# Substitutions in a nanobody against a cyclophilin-like protein

The target is a cyclophilin-like domain-containing protein from Thermotogota.

Target sequence: MEKQGYKVKITIGGRMLIAYLEDNATSRTFKKMLPLTLPMLNLYGRELAYRFPDPLPTECLRSDEYSVGDIVYWPPRHSFVILYKQTGEKFTRQHVGHVIEGDLAFLEEAGNVVNVKFELLDP

Starting nanobody, numbered sequentially along the chain: EVQLVESGGGLVQAGGSLRLFCAASGFTLSDYITAWLRQAPGKRREWVALIAPDGNIVYADSVKDRFTISRDNAKNTVSLQMNSLKPEDTAIYFCARLDGYLDWLWGQGTQVTVSS

Predicted starting complex, target first:
């Protein structure tokens, strides 16, 4: 119970999403920062990314195909990533969680920098 | 040589104001996202304010309404006006360049100390 994952409310403009984040080293570190507003880069037509100045810890890296809605951490540039469109890219990453409620398609038309608020939902 | 140089840090009493400057050389600041970040003792670096090439500006919640980022394209500088300073604003302040394809380019930082 104490090491279970948690839910996060994600607010972008007037839109709300809910994500489930697994229990791992990366997500535990991120949880301690909540509530958190991040200026996320809108990159490659597929992802929002925030590049932390300092690395987050990782536990288990994978290189398989991602799913739309995945929340991941990419170590080389300390990138916390929300994937909103499948473009076929594969990269080595720590899985963090997945968007379980809400539609991400609007992000294709969003600007270059998107202000994203993350709030812990009642554990 | 590509470089960011911060200036304007110092000691100020709580409630006071301070203005930081970041001068870029070797590249045009307005082509990139420019950010101010800070690192308080024993803490991780955190973003404070950001200005994008299109002029979009974002602030961290902790400094909103007290800090103002601005860019002077003619001087190739970015500044951070800090008003109503609090002891918790004490930190090393860094200017940084970011774009979607490049690593962070950092300045060396400038110390801001807010005494009560």
């Amino acid at each position: 119970m104490e090491k279970q994952g948690y839910k996060v409310k994600i607010t972008i403009g007037g839109r709300m999403l809910i994500a489930y984040l697994e229990d791992n080293a990366t997500s535990r570190t991120f949880k301690k920062m909540l509530p958190l507003t991040l200026p996320m880069l809108n990159l490659y037509g597929r992802e929002l990314a925030y590049r932390f100045p300092d690395p987050l810890p990782t536990e288990c890296l994978r290189s398989d195909e991602y799913s739309v809605g995945d929340i991941v951490y990419w170590p080389p540039r300390h990138s916390f990533v929300i994937l909103y469109k499948q473009t076929g890219e594969k990269f080595t990453r720590q899985h963090v969680g997945h968007v379980i409620e809400g539609d991400l398609a609007f992000l294709e038309e969003a600007g270059n920098v998107v202000n994203v608020k993350f709030e812990l939902l009642d554990p | 040589e590509v470089q960011l140089v911060e200036s304007g840090g110092g000691l100020v009493q709580a409630g006071g104001s301070l203005r930081l400057f970041c001068a870029a050389s070797g590249f045009t600041l307005s082509d990139y996202i420019t950010a101010w970040l800070r690192q308080a003792p024993g803490k991780r670096r955190e973003w404070v304010a950001l200005i994008a090439p299109d002029g979009n500006i974002v602030y961290a919640d902790s400094v909103k309404d007290r800090f103002t980022i601005s860019r002077d394209n003619a001087k190739n500088t970015v500044s951070l006006q800090m008003n109503s300073l609090k002891p918790e604003d004490t930190a090393i302040y860094f200017c940084a360049r970011l774009d979607g394809y490049l690593d962070w380019l950092w300045g060396q930082g400038t110390q801001v100390t807010v005494s009560s």

All the structures and binding effects that follow are predicted by computation, and none has been measured.

## Mutant 1

The first substitution is Leu50 to Val, in the binder's CDR2, where leucine rests against the target's Pro39 and Val113. With valine, the predicted hold on the target loosens, so the starting design remains the current lead. The mutant cannot be placed reliably. Valine is shorter and branches closer to the backbone, so it may fail to reach this nonpolar patch.

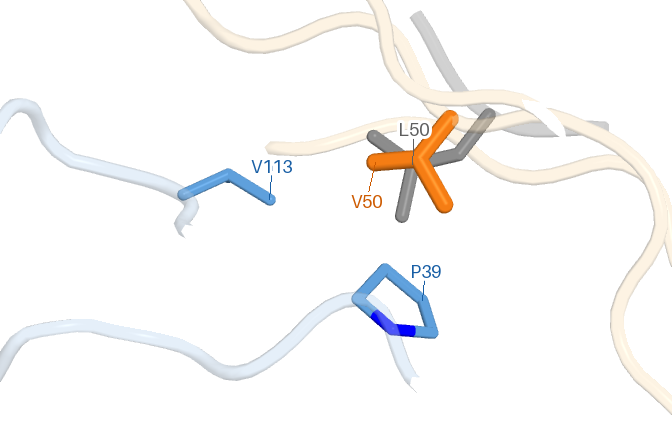
Leu50 to Val near Pro39 and Val113, with the old side chain gray, the new one orange and the target's residues blue. In every panel, a dashed line is a polar contact in that particular model; the text counts only contacts that most of the models share.

## Mutant 2

In CDR3, Leu98 goes to Met, Gly100 to Leu and Tyr101 to Arg. Leu98 touches the target's Leu41, the Gly100 backbone hydrogen-bonds to its Arg51, and Tyr101 lies against its Tyr44. The predicted effect is that binding gets neither stronger nor weaker, and the current lead stays.

Leu100 keeps the backbone bond and reaches the target's Leu43, while the backbones of binder residues 101 and 102 bond to its Arg77. However, Met98 only grazes Leu41, the Tyr44 contact goes, and the binder's Trp104 loses a hydrogen bond to the Arg51 backbone. Gains and losses may cancel.

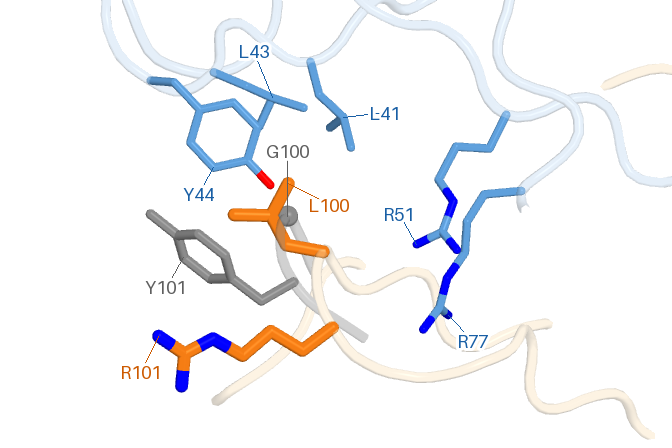
Gly100 to Leu and Tyr101 to Arg, with the target's Leu41, Leu43, Tyr44, Arg51 and Arg77.

## Mutant 3

This mutant combines Tyr101 to Phe with Asp103 to Gln, both in CDR3. Tyr101 contacts the target's Tyr44, and Asp103 forms a salt bridge with its Arg77. Relative to the current lead, the pair reduces predicted binding and is dropped. No dependable model of the complex emerges. Losing either the tyrosine hydroxyl or the negative charge could be responsible.

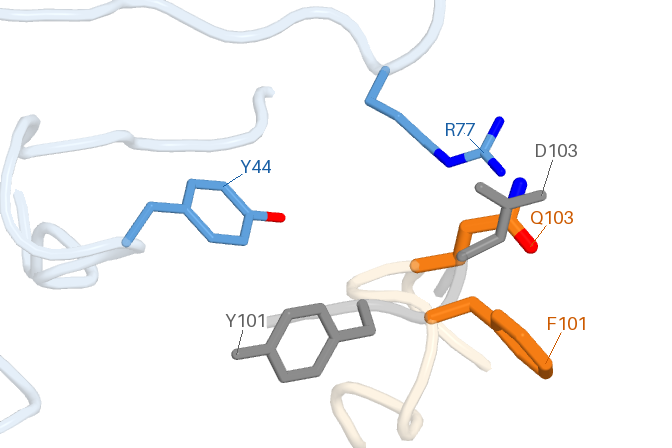
Asp103 to Gln and Tyr101 to Phe, with the target's Tyr44 and Arg77.

## Mutant 4

Now Tyr101 to Phe is made alone, on the ring that meets the target's Tyr44. It weakens predicted binding and is not kept. The binding position is again uncertain, so this substitution could account for mutant 3 by itself. The hydroxyl may help, but mutant 2 tolerates arginine here among other substitutions, and the contacts do not explain the difference.

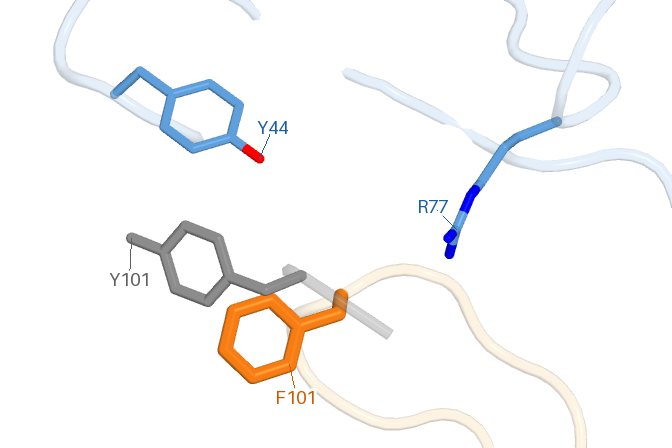
Tyr101 to Phe, with the target's Tyr44 and Arg77.

## Mutant 5

Val58 to Leu lengthens a CDR2 side chain that touches Asn115, on a strand of the target. My read of the prediction is a probable gain in affinity, and this mutant becomes the current lead. Leu58 keeps Asn115 and also reaches the target's Pro39. Covering that nonpolar ring plausibly outweighs the contact lost elsewhere, between the binder's Leu98 and the target's Leu41.

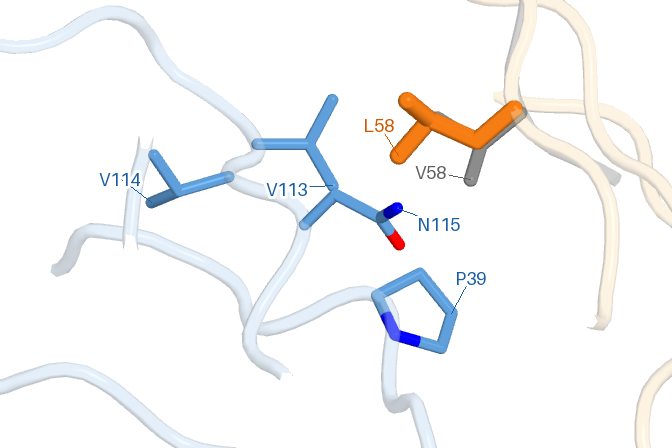
Val58 to Leu, with the target's Pro39, Val113, Val114 and Asn115.

## Mutant 6

Asp103 to Glu extends the CDR3 acid that pairs with the target's Arg77. The predicted binding call is no change, so aspartate stays. Glu103 only brushes Arg77, which suggests that a tight salt bridge here contributes little.

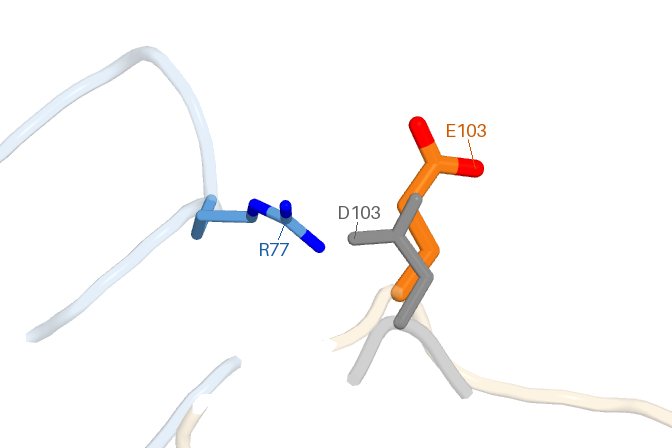
Asp103 to Glu beside the target's Arg77.

## Mutant 7

Gly100 to Gln adds a side chain where CDR3 bonds to the target's Arg51 through its backbone. The modelled hold on the target loosens, and glycine stays. Gln100 preserves the bond and reaches the target's Leu43, as leucine does in mutant 2. An added contact is not automatically useful: a polar amide may give up water beside a nonpolar residue and get little back.

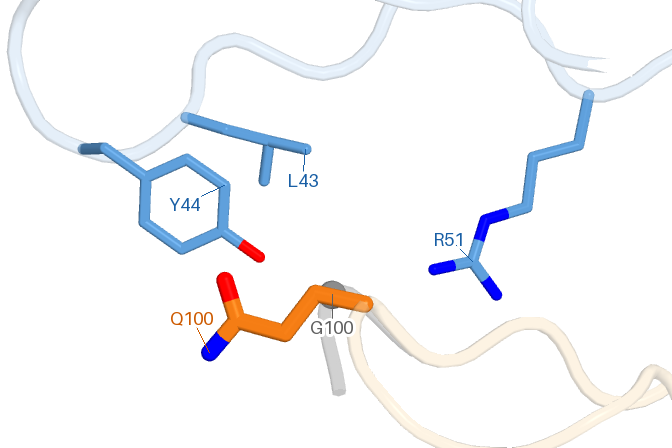
Gly100 to Gln, with the target's Leu43, Tyr44 and Arg51.

## Mutant 8

Tyr101 goes to Met and Leu102 to Tyr. In the current lead, the Tyr101 backbone bonds to the target's Arg77, and Leu102 lightly touches both Arg51 and Arg77. The expected effect is binding that is neither stronger nor weaker, and the pair is not kept.

Met101 lies against the target's Tyr44, and the Tyr102 backbone bonds to Arg51. The binder's Leu98 regains Leu41 and its Asp103 rests on Arg77, but its Trp104 stops leaning on Arg51. The loop seems to exchange contacts without net benefit.

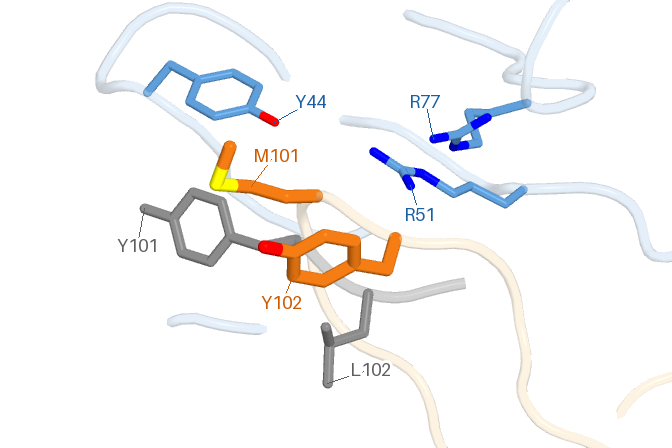
Tyr101 to Met and Leu102 to Tyr, with the target's Tyr44, Arg51 and Arg77.

## Mutant 9

The substitutions are Asn56 to Ile in CDR2, plus Asp99 to Trp and Trp104 to Tyr in CDR3. Asn56 grazes the target's Val113, while Asp99 bonds to its Arg51 through the backbone and Trp104 leans on that arginine. This variant greatly reduces predicted binding and is discarded. It has no trustworthy placement. Adding one bulky ring and shrinking another may disturb the loop around Arg51, though no substitution can be singled out.

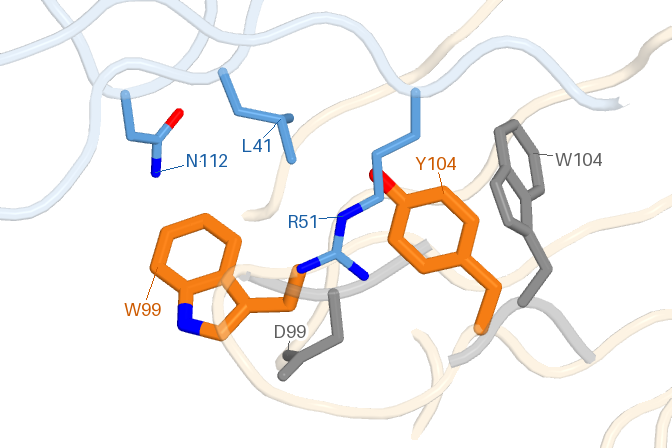
Trp104 to Tyr and Asp99 to Trp, with the target's Leu41, Arg51 and Asn112.

## Mutant 10

Leu58 to Glu puts a charge on the CDR2 residue that covers the target's Pro39 and Asn115. It sharply weakens predicted binding, so leucine stays. The modelled complex is too uncertain to show contacts. Burying a carboxylate against proline would be costly, which is a plausible reason.

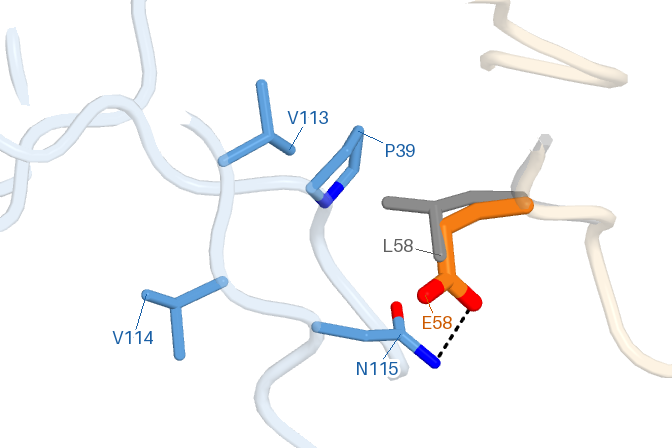
Leu58 to Glu, with the target's Pro39, Val113, Val114 and Asn115.

## Mutant 11

In CDR3, Gly100 goes to Tyr, Leu102 to Pro and Trp104 to Asp. All three meet the target's Arg51: Gly100 by a backbone bond, Leu102 by a light touch that extends to Arg77, and Trp104 by resting against it. My read of the prediction is a probable large loss in affinity, and the current lead stands.

No credible binding position is found. Tyrosine may crowd the site, proline restricts the backbone and lacks an amide hydrogen, and aspartate removes a broad aromatic surface. Any of these could matter.

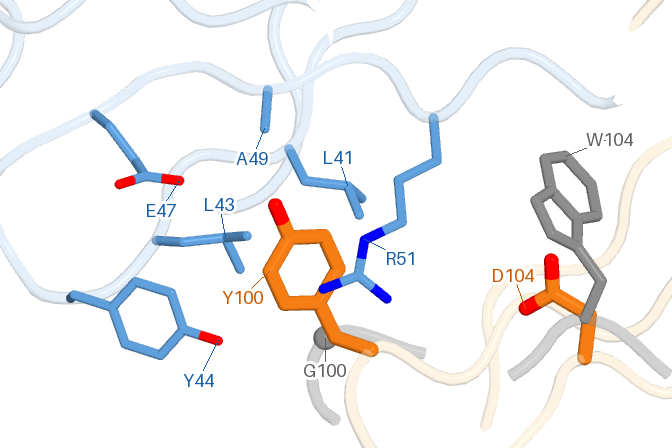
Gly100 to Tyr and Trp104 to Asp, laid onto the earlier design's pose, with target residues including Leu41, Leu43, Tyr44 and Arg51.

## Mutant 12

Ile33 to Val in CDR1 accompanies Leu58 to Ser in CDR2. Ile33 skims the target's Leu41 and Val113, and Leu58 covers its Pro39 and Asn115. The predicted binding call is a large loss, and neither is kept. The mutant cannot be positioned with confidence. Both substitutions remove nonpolar surface, and serine is the likelier cause because it replaces the firmer contact, though it is not tested alone.

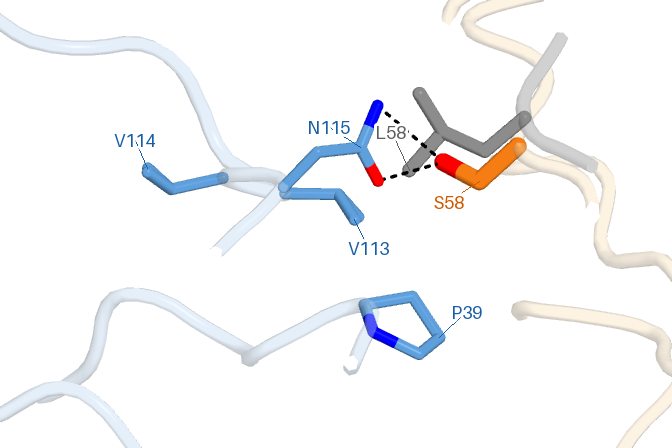
Leu58 to Ser, with the target's Pro39, Val113, Val114 and Asn115.

## Mutant 13

Leu58 goes to Phe and Trp104 to Asn, replacing CDR2's contact with the target's Pro39 and Asn115 and a CDR3 contact with its Arg51. The predicted hold loosens greatly, so the current lead stays. There is no reliable complex to inspect. As in mutants 9 and 11, Trp104 is gone, so this result cannot show that position 58 rejects a ring.

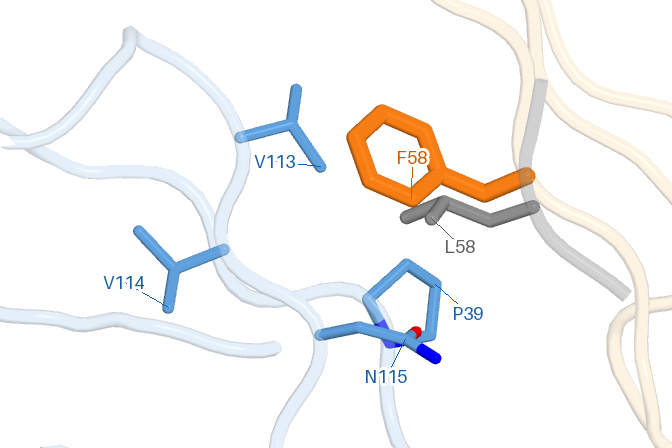
Leu58 to Phe, with the target's Pro39, Val113, Val114 and Asn115.

## Mutant 14

Here Asn56 goes to Ser, Leu58 to Ile and Leu102 to Phe. Asn56 grazes the target's Val113, Leu58 sits on its Pro39 and Asn115, and Leu102 brushes its Arg51 and Arg77. The predicted effect is weaker binding, and the set is dropped.

Ser56 makes no lasting contact, Phe102 only skims Arg77, and the binder's Trp104 no longer rests on Arg51. Ile58 keeps Asn115 but misses Pro39, like the original valine. Branching near the backbone may limit reach here, although the other losses could also count.

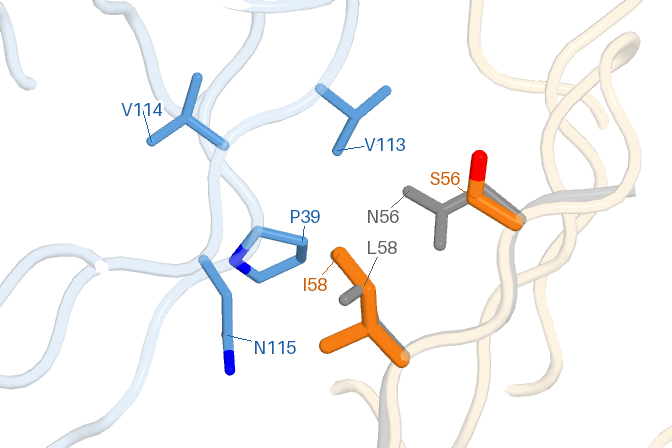
Leu58 to Ile and Asn56 to Ser, with the target's Pro39, Val113, Val114 and Asn115.

## Mutant 15

In the binder's CDR2, Pro53 goes to Lys and Asn56 to Val. The proline has no steady contact with the target, and the asparagine just reaches its Val113. The pair improves predicted binding and becomes the current lead.

Neither new residue consistently touches the target, although the binder's Leu98 regains the target's Leu41. The contacts offer no direct explanation, and the effect may come through loop shape.

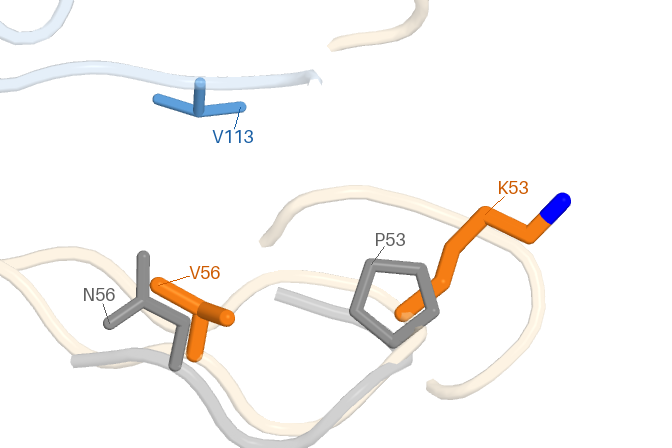
Asn56 to Val and Pro53 to Lys in the binder, with the target's Val113.

## Mutant 16

The binder's Lys53 to Pro and Val56 to Asn reverse the previous pair, and Leu58 to Asn joins them. Of the outgoing residues only Leu58 steadily touches the target, now at Pro39, Val113 and Asn115. The combination greatly weakens predicted binding and is set aside.

The restored proline makes no steady contact, and Asn56 grazes Val113 again. Asn58 retains only Asn115. Losing nonpolar coverage probably adds to the cost of undoing mutant 15.

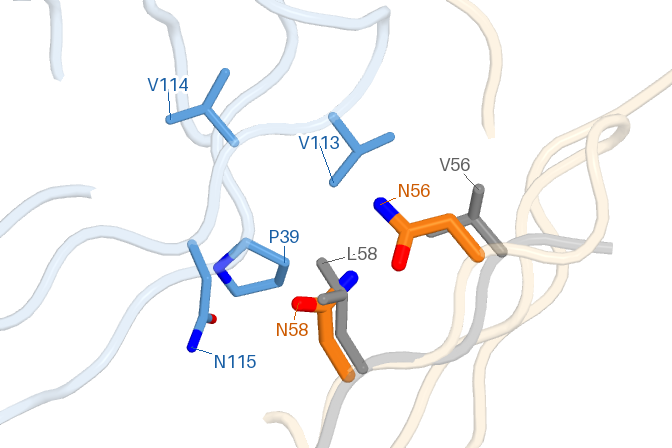
Leu58 to Asn and Val56 to Asn, with the target's Pro39, Val113, Val114 and Asn115.

## Mutant 17

Leu58 to Thr in CDR2 comes with Leu98 to His in CDR3. Leu58 covers the target's Pro39, Val113 and Asn115, and Leu98 meets its Leu41. My read of the prediction is a probable steep loss in affinity, so both leucines stay. The mutant's placement is unreliable. Each substitution brings a more polar group to a largely nonpolar contact, and either could be responsible.

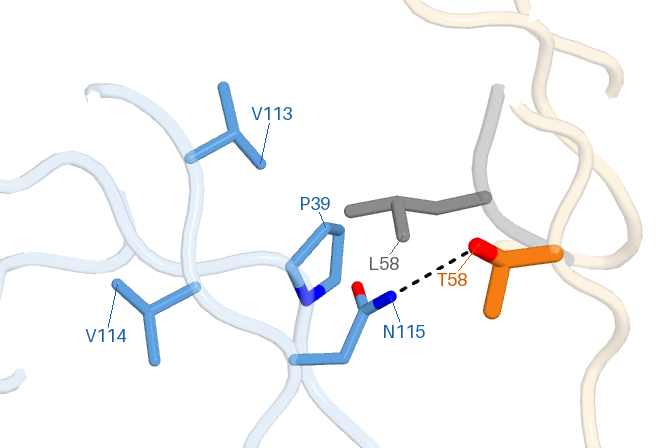
Leu58 to Thr, with the target's Pro39, Val113, Val114 and Asn115.

## Mutant 18

Leu58 goes to Tyr, Gly100 to Leu and Leu102 to Ile. Leu58 lies on the target's Pro39, Val113 and Asn115, while Gly100 and Leu102 bond to its Arg51 through their backbones. The predicted binding call is a gain, and this mutant becomes the current lead.

Tyr58 gives up Pro39 but rests on Val113 and Asn115 and hydrogen-bonds to the Val113 backbone. Leu100 settles against the target's Leu41, Leu43 and Asn112, and both it and Ile102 keep their bonds to Arg51. The binder's Asp103 loses its salt bridge with Arg77. The new hydrogen bond and nonpolar coverage plausibly outweigh the losses, but the credit cannot be divided.

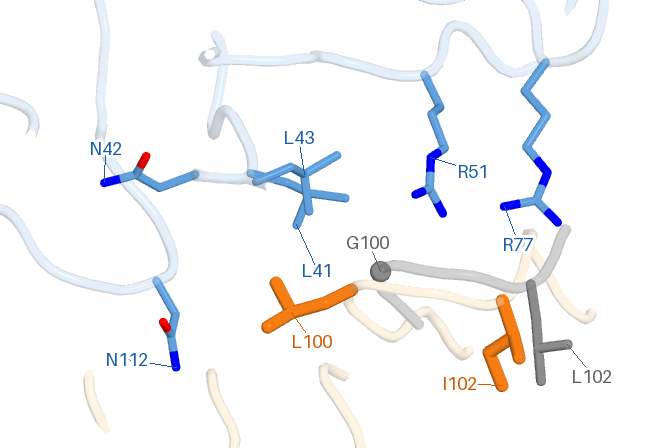
Gly100 to Leu and Leu102 to Ile, with target residues including Leu41, Leu43, Arg51, Arg77 and Asn112.

## The resulting design

Mutant 18 is the best design overall, with Lys53, Val56, Tyr58, Leu100 and Ile102 in place of the starting residues. Its predicted binding is far better than the starting nanobody's, and its modelled interface is moderately confident.

Final sequence: EVQLVESGGGLVQAGGSLRLFCAASGFTLSDYITAWLRQAPGKRREWVALIAKDGVIYYADSVKDRFTISRDNAKNTVSLQMNSLKPEDTAIYFCARLDLYIDWLWGQGTQVTVSS

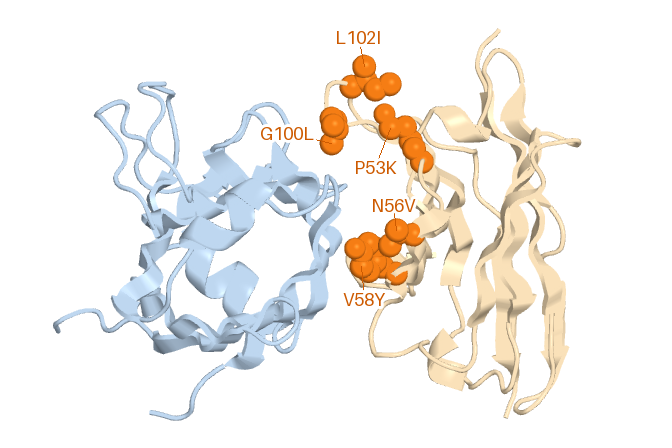
The whole final complex, with the target pale blue, the binder pale orange and the side chains that differ from the start as orange spheres.

## What the predictions favor

Against the target's Pro39, Val113 and Asn115, the predictions favor side chains with reach and nonpolar surface. Leucine does better than valine at binder positions 50 and 58, and the best design has Tyr58, which adds a hydrogen bond. Avoid glutamate at 58, and be wary of serine, threonine and asparagine, each seen only in much poorer combinations. Lys53 and Val56 are favored as a pair, without steady contacts of their own.

In CDR3, the models favor backbone hydrogen bonds to the target's Arg51 from positions 99, 100 and 102, with leucines at 98 and 100 facing its Leu41 and Leu43. Leu100 helps, if at all, only in the right combination, and glutamine there is disfavored. Keep Tyr101 over phenylalanine beside the target's Tyr44. Keep Trp104 too, since every mutant replacing it fares much worse, although always with other substitutions. The salt bridge to Arg77 appears dispensable.

The framework carries the rest of the modelled interface and is never varied. The binder's Trp47 covers the target's Thr37 to Pro39, its Asp61 bonds to Thr37, its Leu37 and Trp106 meet the target's Pro53, and its Arg44 and Arg45 engage Asp54. The predictions favor building on that base with well-fitted, mostly nonpolar side chains while preserving the backbone bonds around Arg51.